User: The target is CopC, a periplasmic copper homeostasis protein from Burkholderiales.

Target sequence: MKNLLTLSTLALATSLATSPAFAHAKLQSSNPADGAALATAPTELRLKYNEPVEIAMSSIKLIGPGNAAVVTDKIAADPRDDKALVQPLPKLAPGEYRVQWNTMGRDGHHTKGEIRFTVK

Starting nanobody, numbered sequentially: QVQLQESGGGLVEAGGSLRLSCLGSGLTDDDFIIGWFRQAPGKEREFVASIKLSTGSTNYADSVKGRFTISRDNAKNTVYLQMSSLKPEDTAVYYCAGFSIESPLVWGQGTQVTVSS

This is the structural model for those sequences.
Amino acid sequence: MKNLLTLSTLALATSLATSPAFAHAKLQSSNPADGAALATAPTELRLKYNEPVEIAMSSIKLIGPGNAAVVTDKIAADPRDDKALVQPLPKLAPGEYRVQWNTMGRDGHHTKGEIRFTVK
Amino acid sequence: QVQLQESGGGLVEAGGSLRLSCLGSGLTDDDFIIGWFRQAPGKEREFVASIKLSTGSTNYADSVKGRFTISRDNAKNTVYLQMSSLKPEDTAVYYCAGFSIESPLVWGQGTQVTVSS
């Protein structure tokens, strides 16, 4: 594992100051949190990203116990936060759930990931 | 490898209609999202419409609701954008784009739509 060695940047020609890495939308947090074990089934899933995302180019696939796909309504916008996807959920039975998500960030790139939670 | 190719652009009078096609090849997953975007000269690219191939669920930009319809023909691996009541403000290069959980984002090369007054 290698640190950026140089980077108190002087006025060197490249100005290699710690430029932000080329950024794709990345999941910052979720509710339920990844790995959460919940006493009460959630009624919605909230995914928060580091940059604005294109909701109309987003998908969320909820997989429940027995690898059964769970039918969900459309992803909703949060009018106060263009970095969030809000997924209303149907009534969830106890068990383990996996959430596979896709979205498009402001740079036009696709990104994807997975979170998990359990309903007790 | 997935590829998308647009066709159907052209010159049309205001108030007229035009149908764009987005032909996909290599579409192996049912869970693709296919979207149309457009870019007018000097403006940023903007979302127009999308369809999820697994469910048929659609989304539209407010500026095109009621005038544009996105649809699919899975047998032909083609997504259509039916544009009606066209306005000069709809003049742009139209792009289709798509991805799935397993397949990265791809863009078509674009097709020009010009709406004359």

All structures and binding outcomes here are computed predictions, not measurements.

Do alanine in place of Ile33 and arginine in place of Ser50 improve binding?

Advisor: No, predicted binding is far worse. In the parent sequence, CDR1's Ile33 rests against target Met57, Ser58 and Ser59, and CDR2's Ser50 hydrogen-bonds to the target's Ala56 backbone. The variant cannot be placed reliably, and either swap could be responsible.

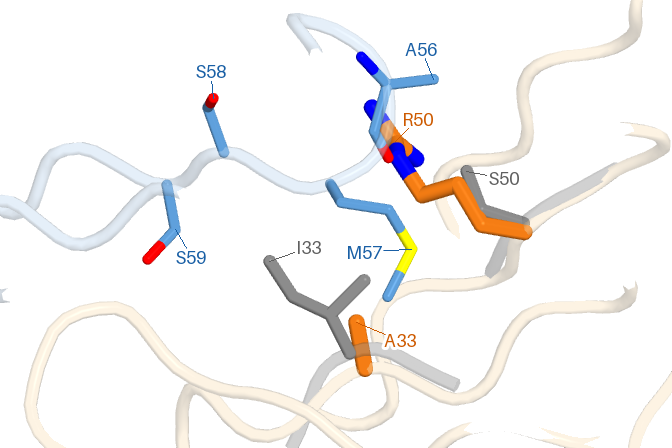
Ala33 and Arg50 overlaid on the parent pose near target Ala56 to Ser59, with old side chains gray, new ones orange and target residues blue. In every panel, a dashed line is a polar contact in that particular model; a bond that most other predictions lack is treated as absent in the text.

User: Does the nanobody bind better with serine in place of Gly35?

Advisor: No, worse in the prediction. This CDR1 serine presses on target Met57, which glycine only grazes, but binder Ile33 loses its contacts. The added side chain may crowd the fit.

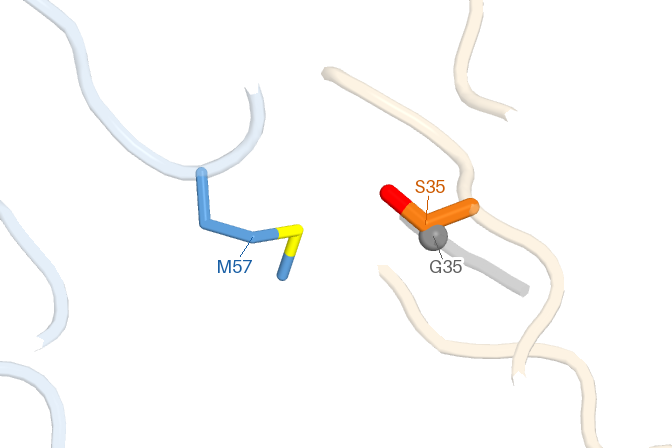
Serine in place of Gly35, beside target Met57.

User: Is binding worse or better with methionine in place of Phe99 and phenylalanine in place of Leu105?

Advisor: Worse, as modeled. In CDR3, position 99 loses target Thr103, Met104 and His110, while position 105 trades target His109 for Met57. Both stay hydrophobic, suggesting that shape matters too.

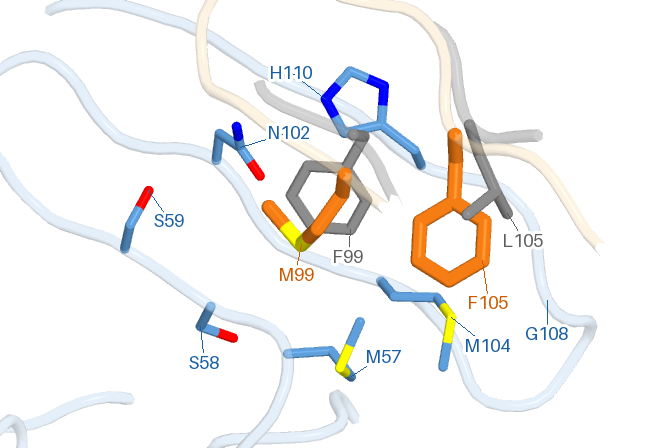
The swaps to Met99 and Phe105, near target Met57, Met104 and His110.

User: Determine whether binding rises with glutamate in place of Ile33.

Advisor: No, predicted binding falls sharply, and no dependable pose emerges. A charge is probably costly where isoleucine lies against the target's nonpolar Met57.

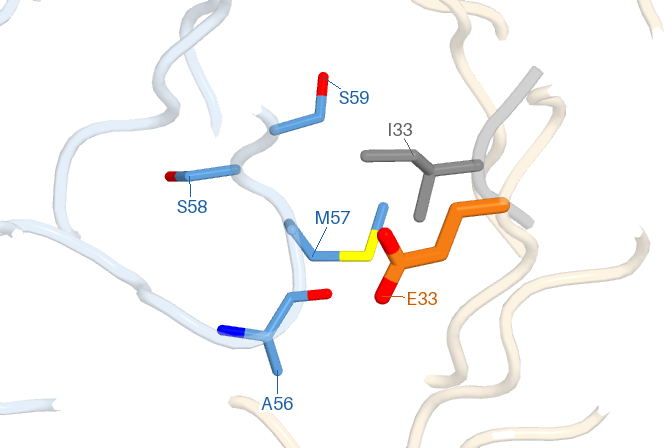
Glutamate in place of Ile33, with target Ala56 to Ser59.

User: Do leucine in place of Phe99 and isoleucine in place of Leu105 improve binding?

Advisor: No, they weaken predicted binding. Position 99 loses target Thr103 and Met104, and position 105 loses target His109. Leucine may cover less surface than the ring, though the swaps' effects cannot be separated.

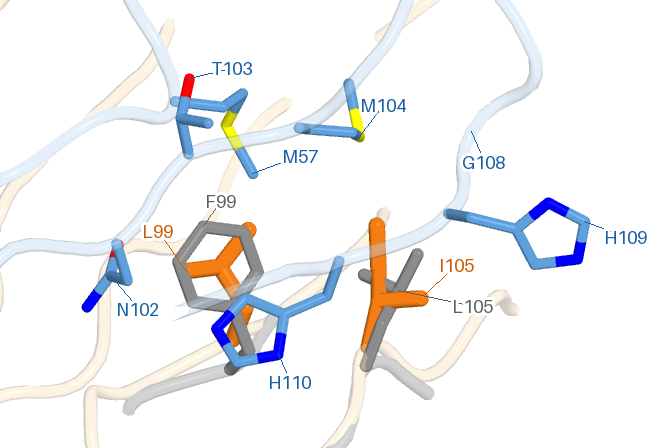
The swaps to Leu99 and Ile105, near target Met57, Met104 and His110.

User: Does the nanobody bind better with tyrosine in place of both Ile33 and Ile101?

Advisor: No, it is expected to bind worse. CDR3's Tyr101 keeps a backbone hydrogen bond to target Lys112 and adds packing there, but Tyr33 lets go of target Met57 and Ser58. That loss may outweigh the gain.

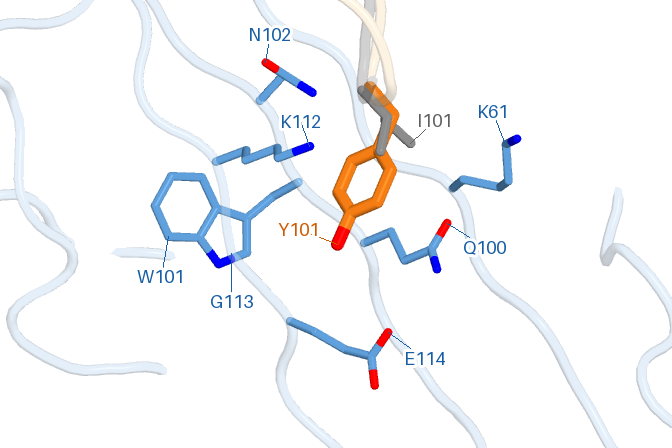
Tyrosine in place of Ile101, near target Gln100 and Lys112.

User: Is binding worse or better with phenylalanine in place of Lys52?

Advisor: Better, by prediction, and this becomes the parent sequence. In CDR2, lysine only brushes target Ser59, and the ring only brushes target Ala56, Ser58 and Ser59. Binder Ile33 and Phe99 lose some packing, so contacts hardly explain the gain. Removing a charge beside this uncharged patch may help.

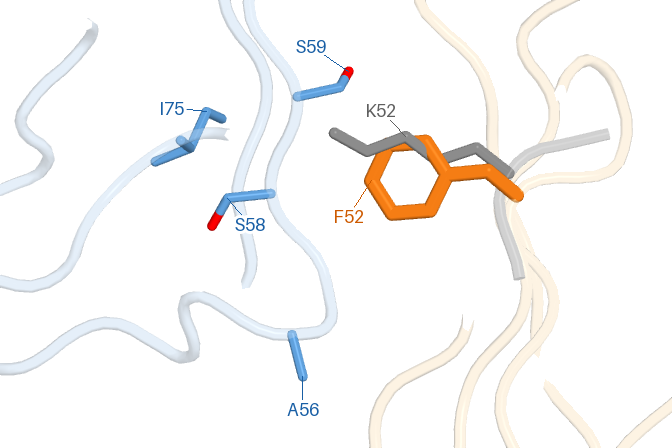
Phenylalanine in place of Lys52, near target Ala56, Ser58 and Ser59.

User: Determine whether binding rises with phenylalanine in place of Ile101 and asparagine in place of Ser103.

Advisor: Yes, predicted binding rises, and both swaps carry forward. Phe101 retains isoleucine's contacts and adds packing against target Lys112 and Gly113. Position 103 skims target His110 before and after. The ring may contribute, but neither swap is tested alone.

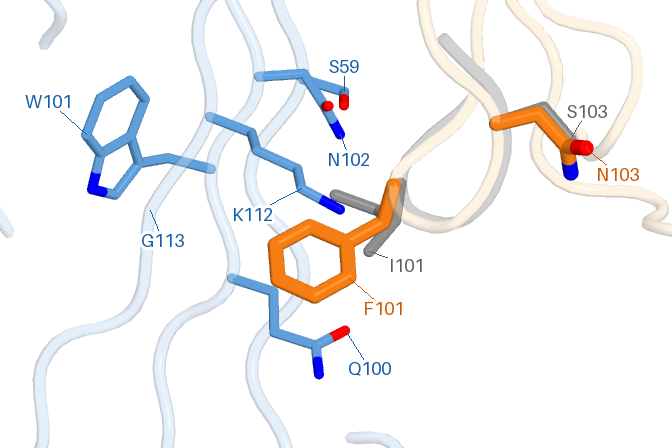
The swaps to Phe101 and Asn103, with target Gln100, Lys112 and Gly113.

User: Do aspartate in place of Gly35 and glycine in place of Phe99 improve binding?

Advisor: No, computed binding is much worse, with no trustworthy pose. The pair puts a charge near target Met57 and removes the ring covering target Met57, Asn102, Met104 and His110. Either could be disruptive.

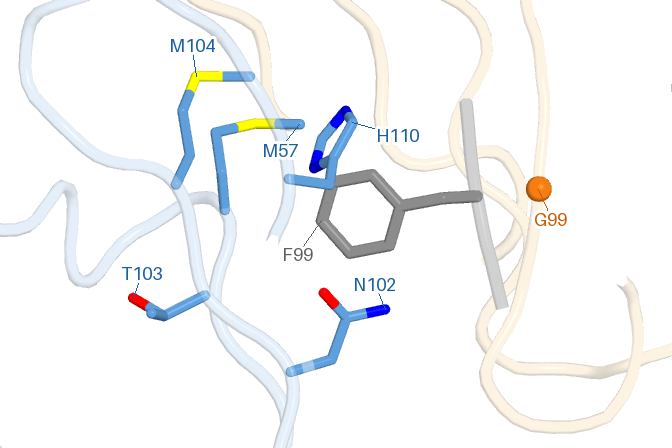
Glycine in place of Phe99, with target Met57, Met104 and His110.

User: Does the nanobody bind better with histidine in place of Phe99?

Advisor: No, worse in the model. Histidine keeps target His110 and hydrogen-bonds to the target's Met57 backbone, but gives up packing against Met57, Asn102 and Met104. A polar ring seems less suited to these methionines.

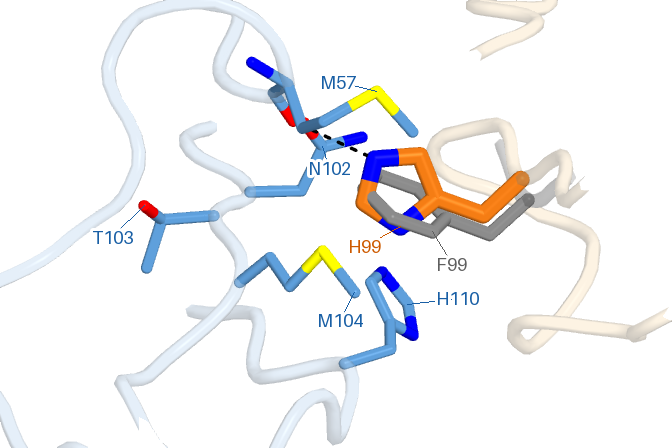
Histidine in place of Phe99, near target Met57 and His110.

User: Is binding worse or better with arginine in place of Phe99?

Advisor: Far worse, as predicted, and the complex has no reliable arrangement. The patch under phenylalanine probably accommodates a long, charged side chain poorly.

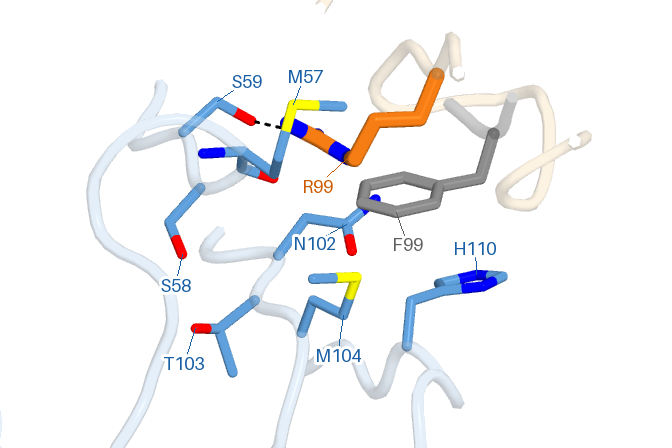
Arginine in place of Phe99, with target Met57, Met104 and His110.

User: Determine whether binding rises with valine in place of Phe99 and glutamine in place of Glu102.

Advisor: No, modeled binding falls. Valine reaches only target His110, and binder position 102 loses its faint contact with target Lys112. A new salt bridge from binder Asp31 to target Lys61 apparently cannot compensate.

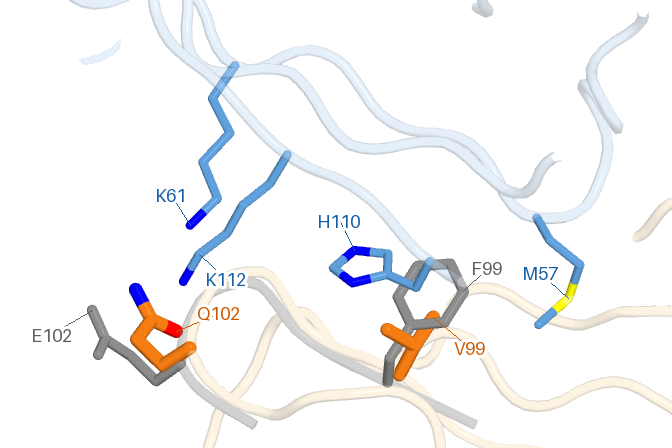
The swaps to Val99 and Gln102, with target His110 and Lys112 and the parent overlaid on the new pose.

User: Does proline in place of Phe101 improve binding?

Advisor: No, it makes predicted binding worse. The backbone bond to target Lys112 survives, but packing against target Gln100, Asn102, Lys112 and Gly113 disappears. Proline's rigidity may also strain CDR3.

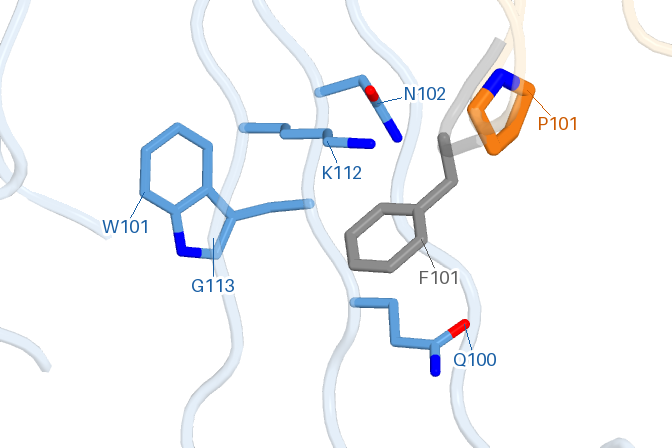
Proline in place of Phe101, near target Gln100 and Lys112.

User: Does the nanobody bind better with glutamate in place of Ser57 and phenylalanine in place of Asn59?

Advisor: No, the prediction is about the same, so the parent sequence stays. Both CDR2 positions gain packing against target Lys74, and position 59 keeps target Ala56. The extra contact brings no evident net benefit.

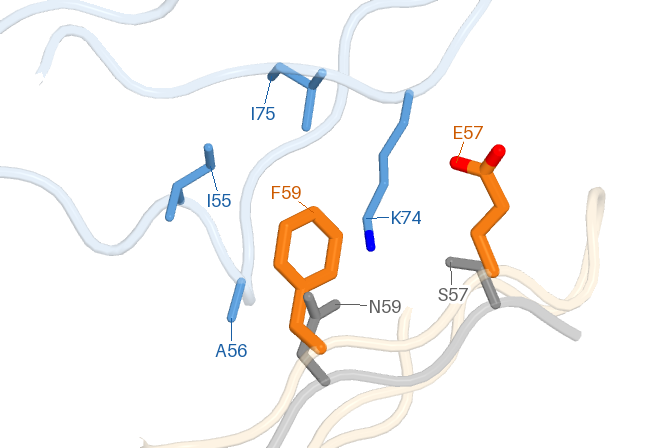
The swaps to Glu57 and Phe59, near target Ala56 and Lys74.

User: Is binding worse or better with just valine in place of Phe99?

Advisor: Worse, as computed. Valine again holds target His110 but loses Met57, Asn102 and Met104. This swap is harmful even without binder Gln102, probably because valine is too short to span the patch.

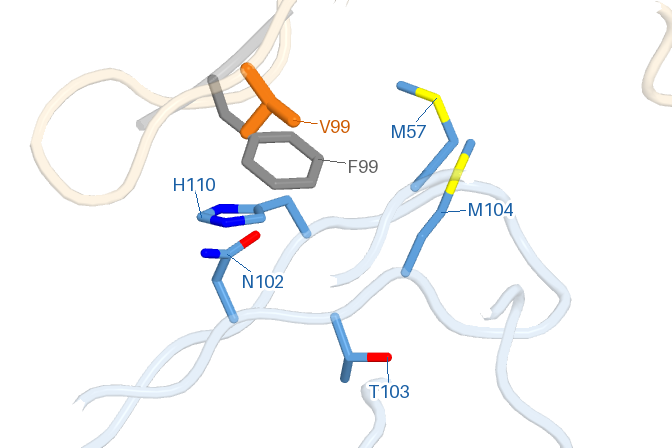
Valine in place of Phe99, with target Met57, Met104 and His110.

User: Determine whether binding rises with glutamate in place of Leu105.

Advisor: Yes, it is predicted to rise, and Glu105 joins the parent sequence. It gives up target Met104 but stays against target His109 and His110, hydrogen-bonding to the former and to the latter's backbone. These histidines seem to suit a hydrogen-bond acceptor. Elsewhere, binder Trp107 covers target Met104, binder Ser100 bonds to target His110, and binder Glu102 forms a salt bridge with target Lys112.

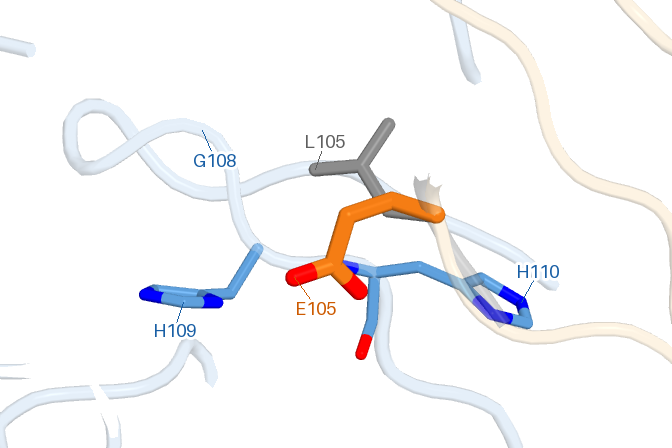
Glutamate in place of Leu105, near target His109 and His110, with the parent overlaid on the new pose.

User: Do serine in place of Gly35 and alanine in place of Ser57 improve binding?

Advisor: No, expected binding is worse. The nanobody sits differently: position 35 goes from grazing target Met57 to hydrogen-bonding with His110, and position 57 moves from near target Lys74 onto Ala56. This fits a shortage of room at position 35, though alanine may contribute.

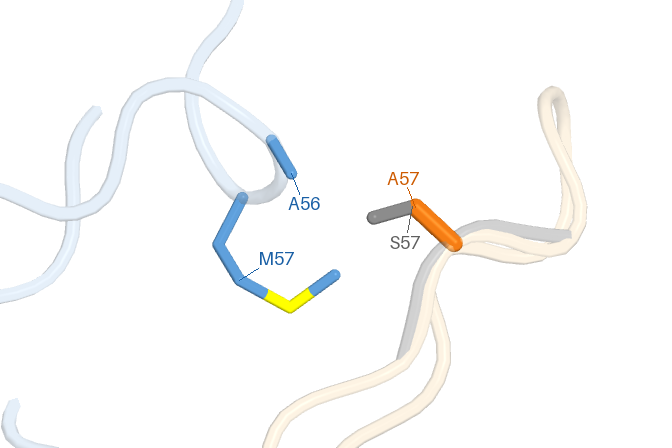
Alanine in place of Ser57, near target Ala56 and Met57, with the parent overlaid on the new pose.

User: Does the nanobody bind better with aspartate in place of Thr55 and serine in place of Phe101?

Advisor: Yes, better in the prediction, and both swaps are kept. Position 55 in CDR2 has no lasting target contact either way. Ser101 keeps the backbone bond to target Lys112 but sheds the ring's packing, and the bonds from binder Ser100 and Glu102 vanish. The contacts do not explain this gain.

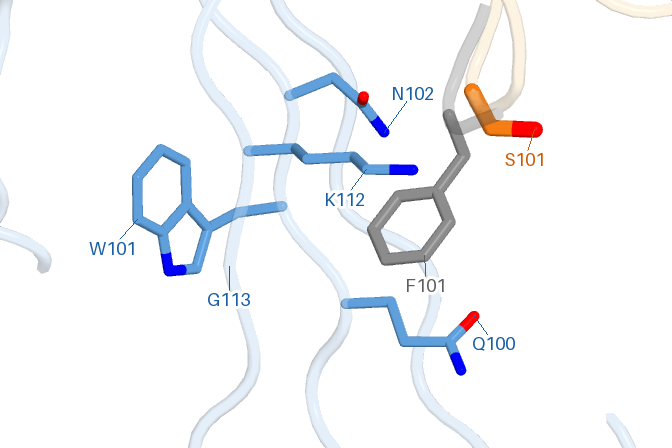
Serine in place of Phe101, near target Gln100, Asn102 and Lys112.

User: Is binding worse or better with tyrosine in place of Ile33 and histidine in place of Ser100?

Advisor: Much worse, as modeled, with no credible pose. In the parent sequence, Ile33 lies against target Met57, and Ser100 skims target Asn102 and His110. Larger rings might crowd either site.

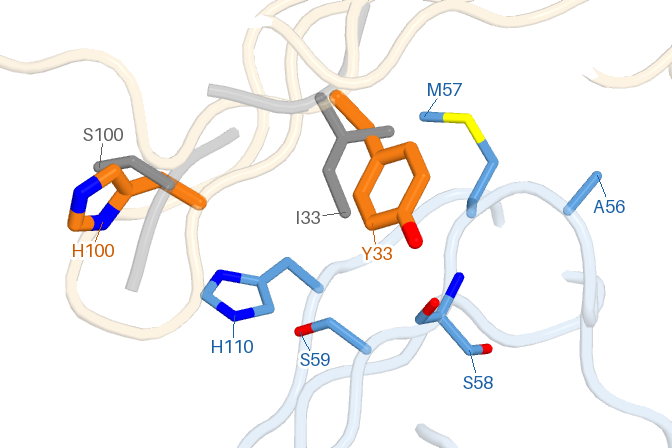
The swaps to Tyr33 and His100 overlaid on the parent pose, with target Met57 and His110.

User: Which design is best overall, and what does this target want?

Advisor: The best carries Phe52, Asp55, Ser101, Asn103 and Glu105, and is predicted to bind far better than the start, with a confidently modeled interface.

Final sequence: QVQLQESGGGLVEAGGSLRLSCLGSGLTDDDFIIGWFRQAPGKEREFVASIFLSDGSTNYADSVKGRFTISRDNAKNTVYLQMSSLKPEDTAVYYCAGFSSENPEVWGQGTQVTVSS

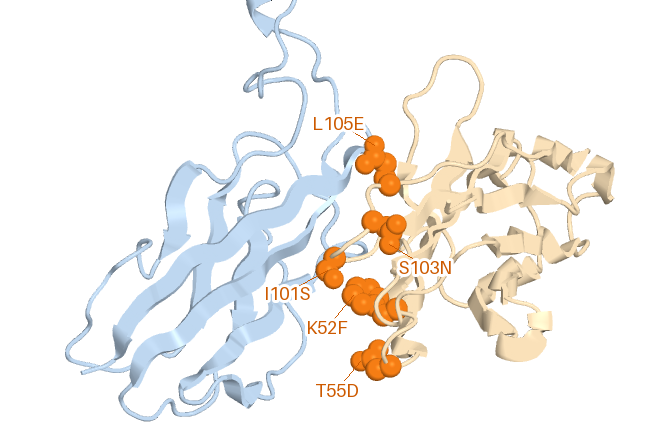
The final complex, with the target pale blue, the binder pale orange and side chains that differ from the start as orange spheres.

The predictions favor nonpolar cover over target Met57 and Met104, supplied by binder Ile33 and Phe99 together with framework Phe37, Phe47 and Trp107. At position 99, phenylalanine outperforms the smaller, polar and charged replacements tried. In CDR2, they favor phenylalanine over lysine at 52, against target Ala56 and Ser58, while binder Ser50 bonds to the target's Ala56 backbone.

Beside this core, they favor hydrogen bonds, especially from binder Glu105 to target His109 and His110. Binder position 101 holds target Lys112 through a backbone bond and does not need a large ring, so proline's drawback is more plausibly rigidity than lost packing. Asp55, Ser101 and Asn103 each arrive in paired swaps, leaving their individual value unknown.

The predictions argue against charge at binder positions 33 and 99, proline at 101, and replacing Gly35 even with something as small as serine.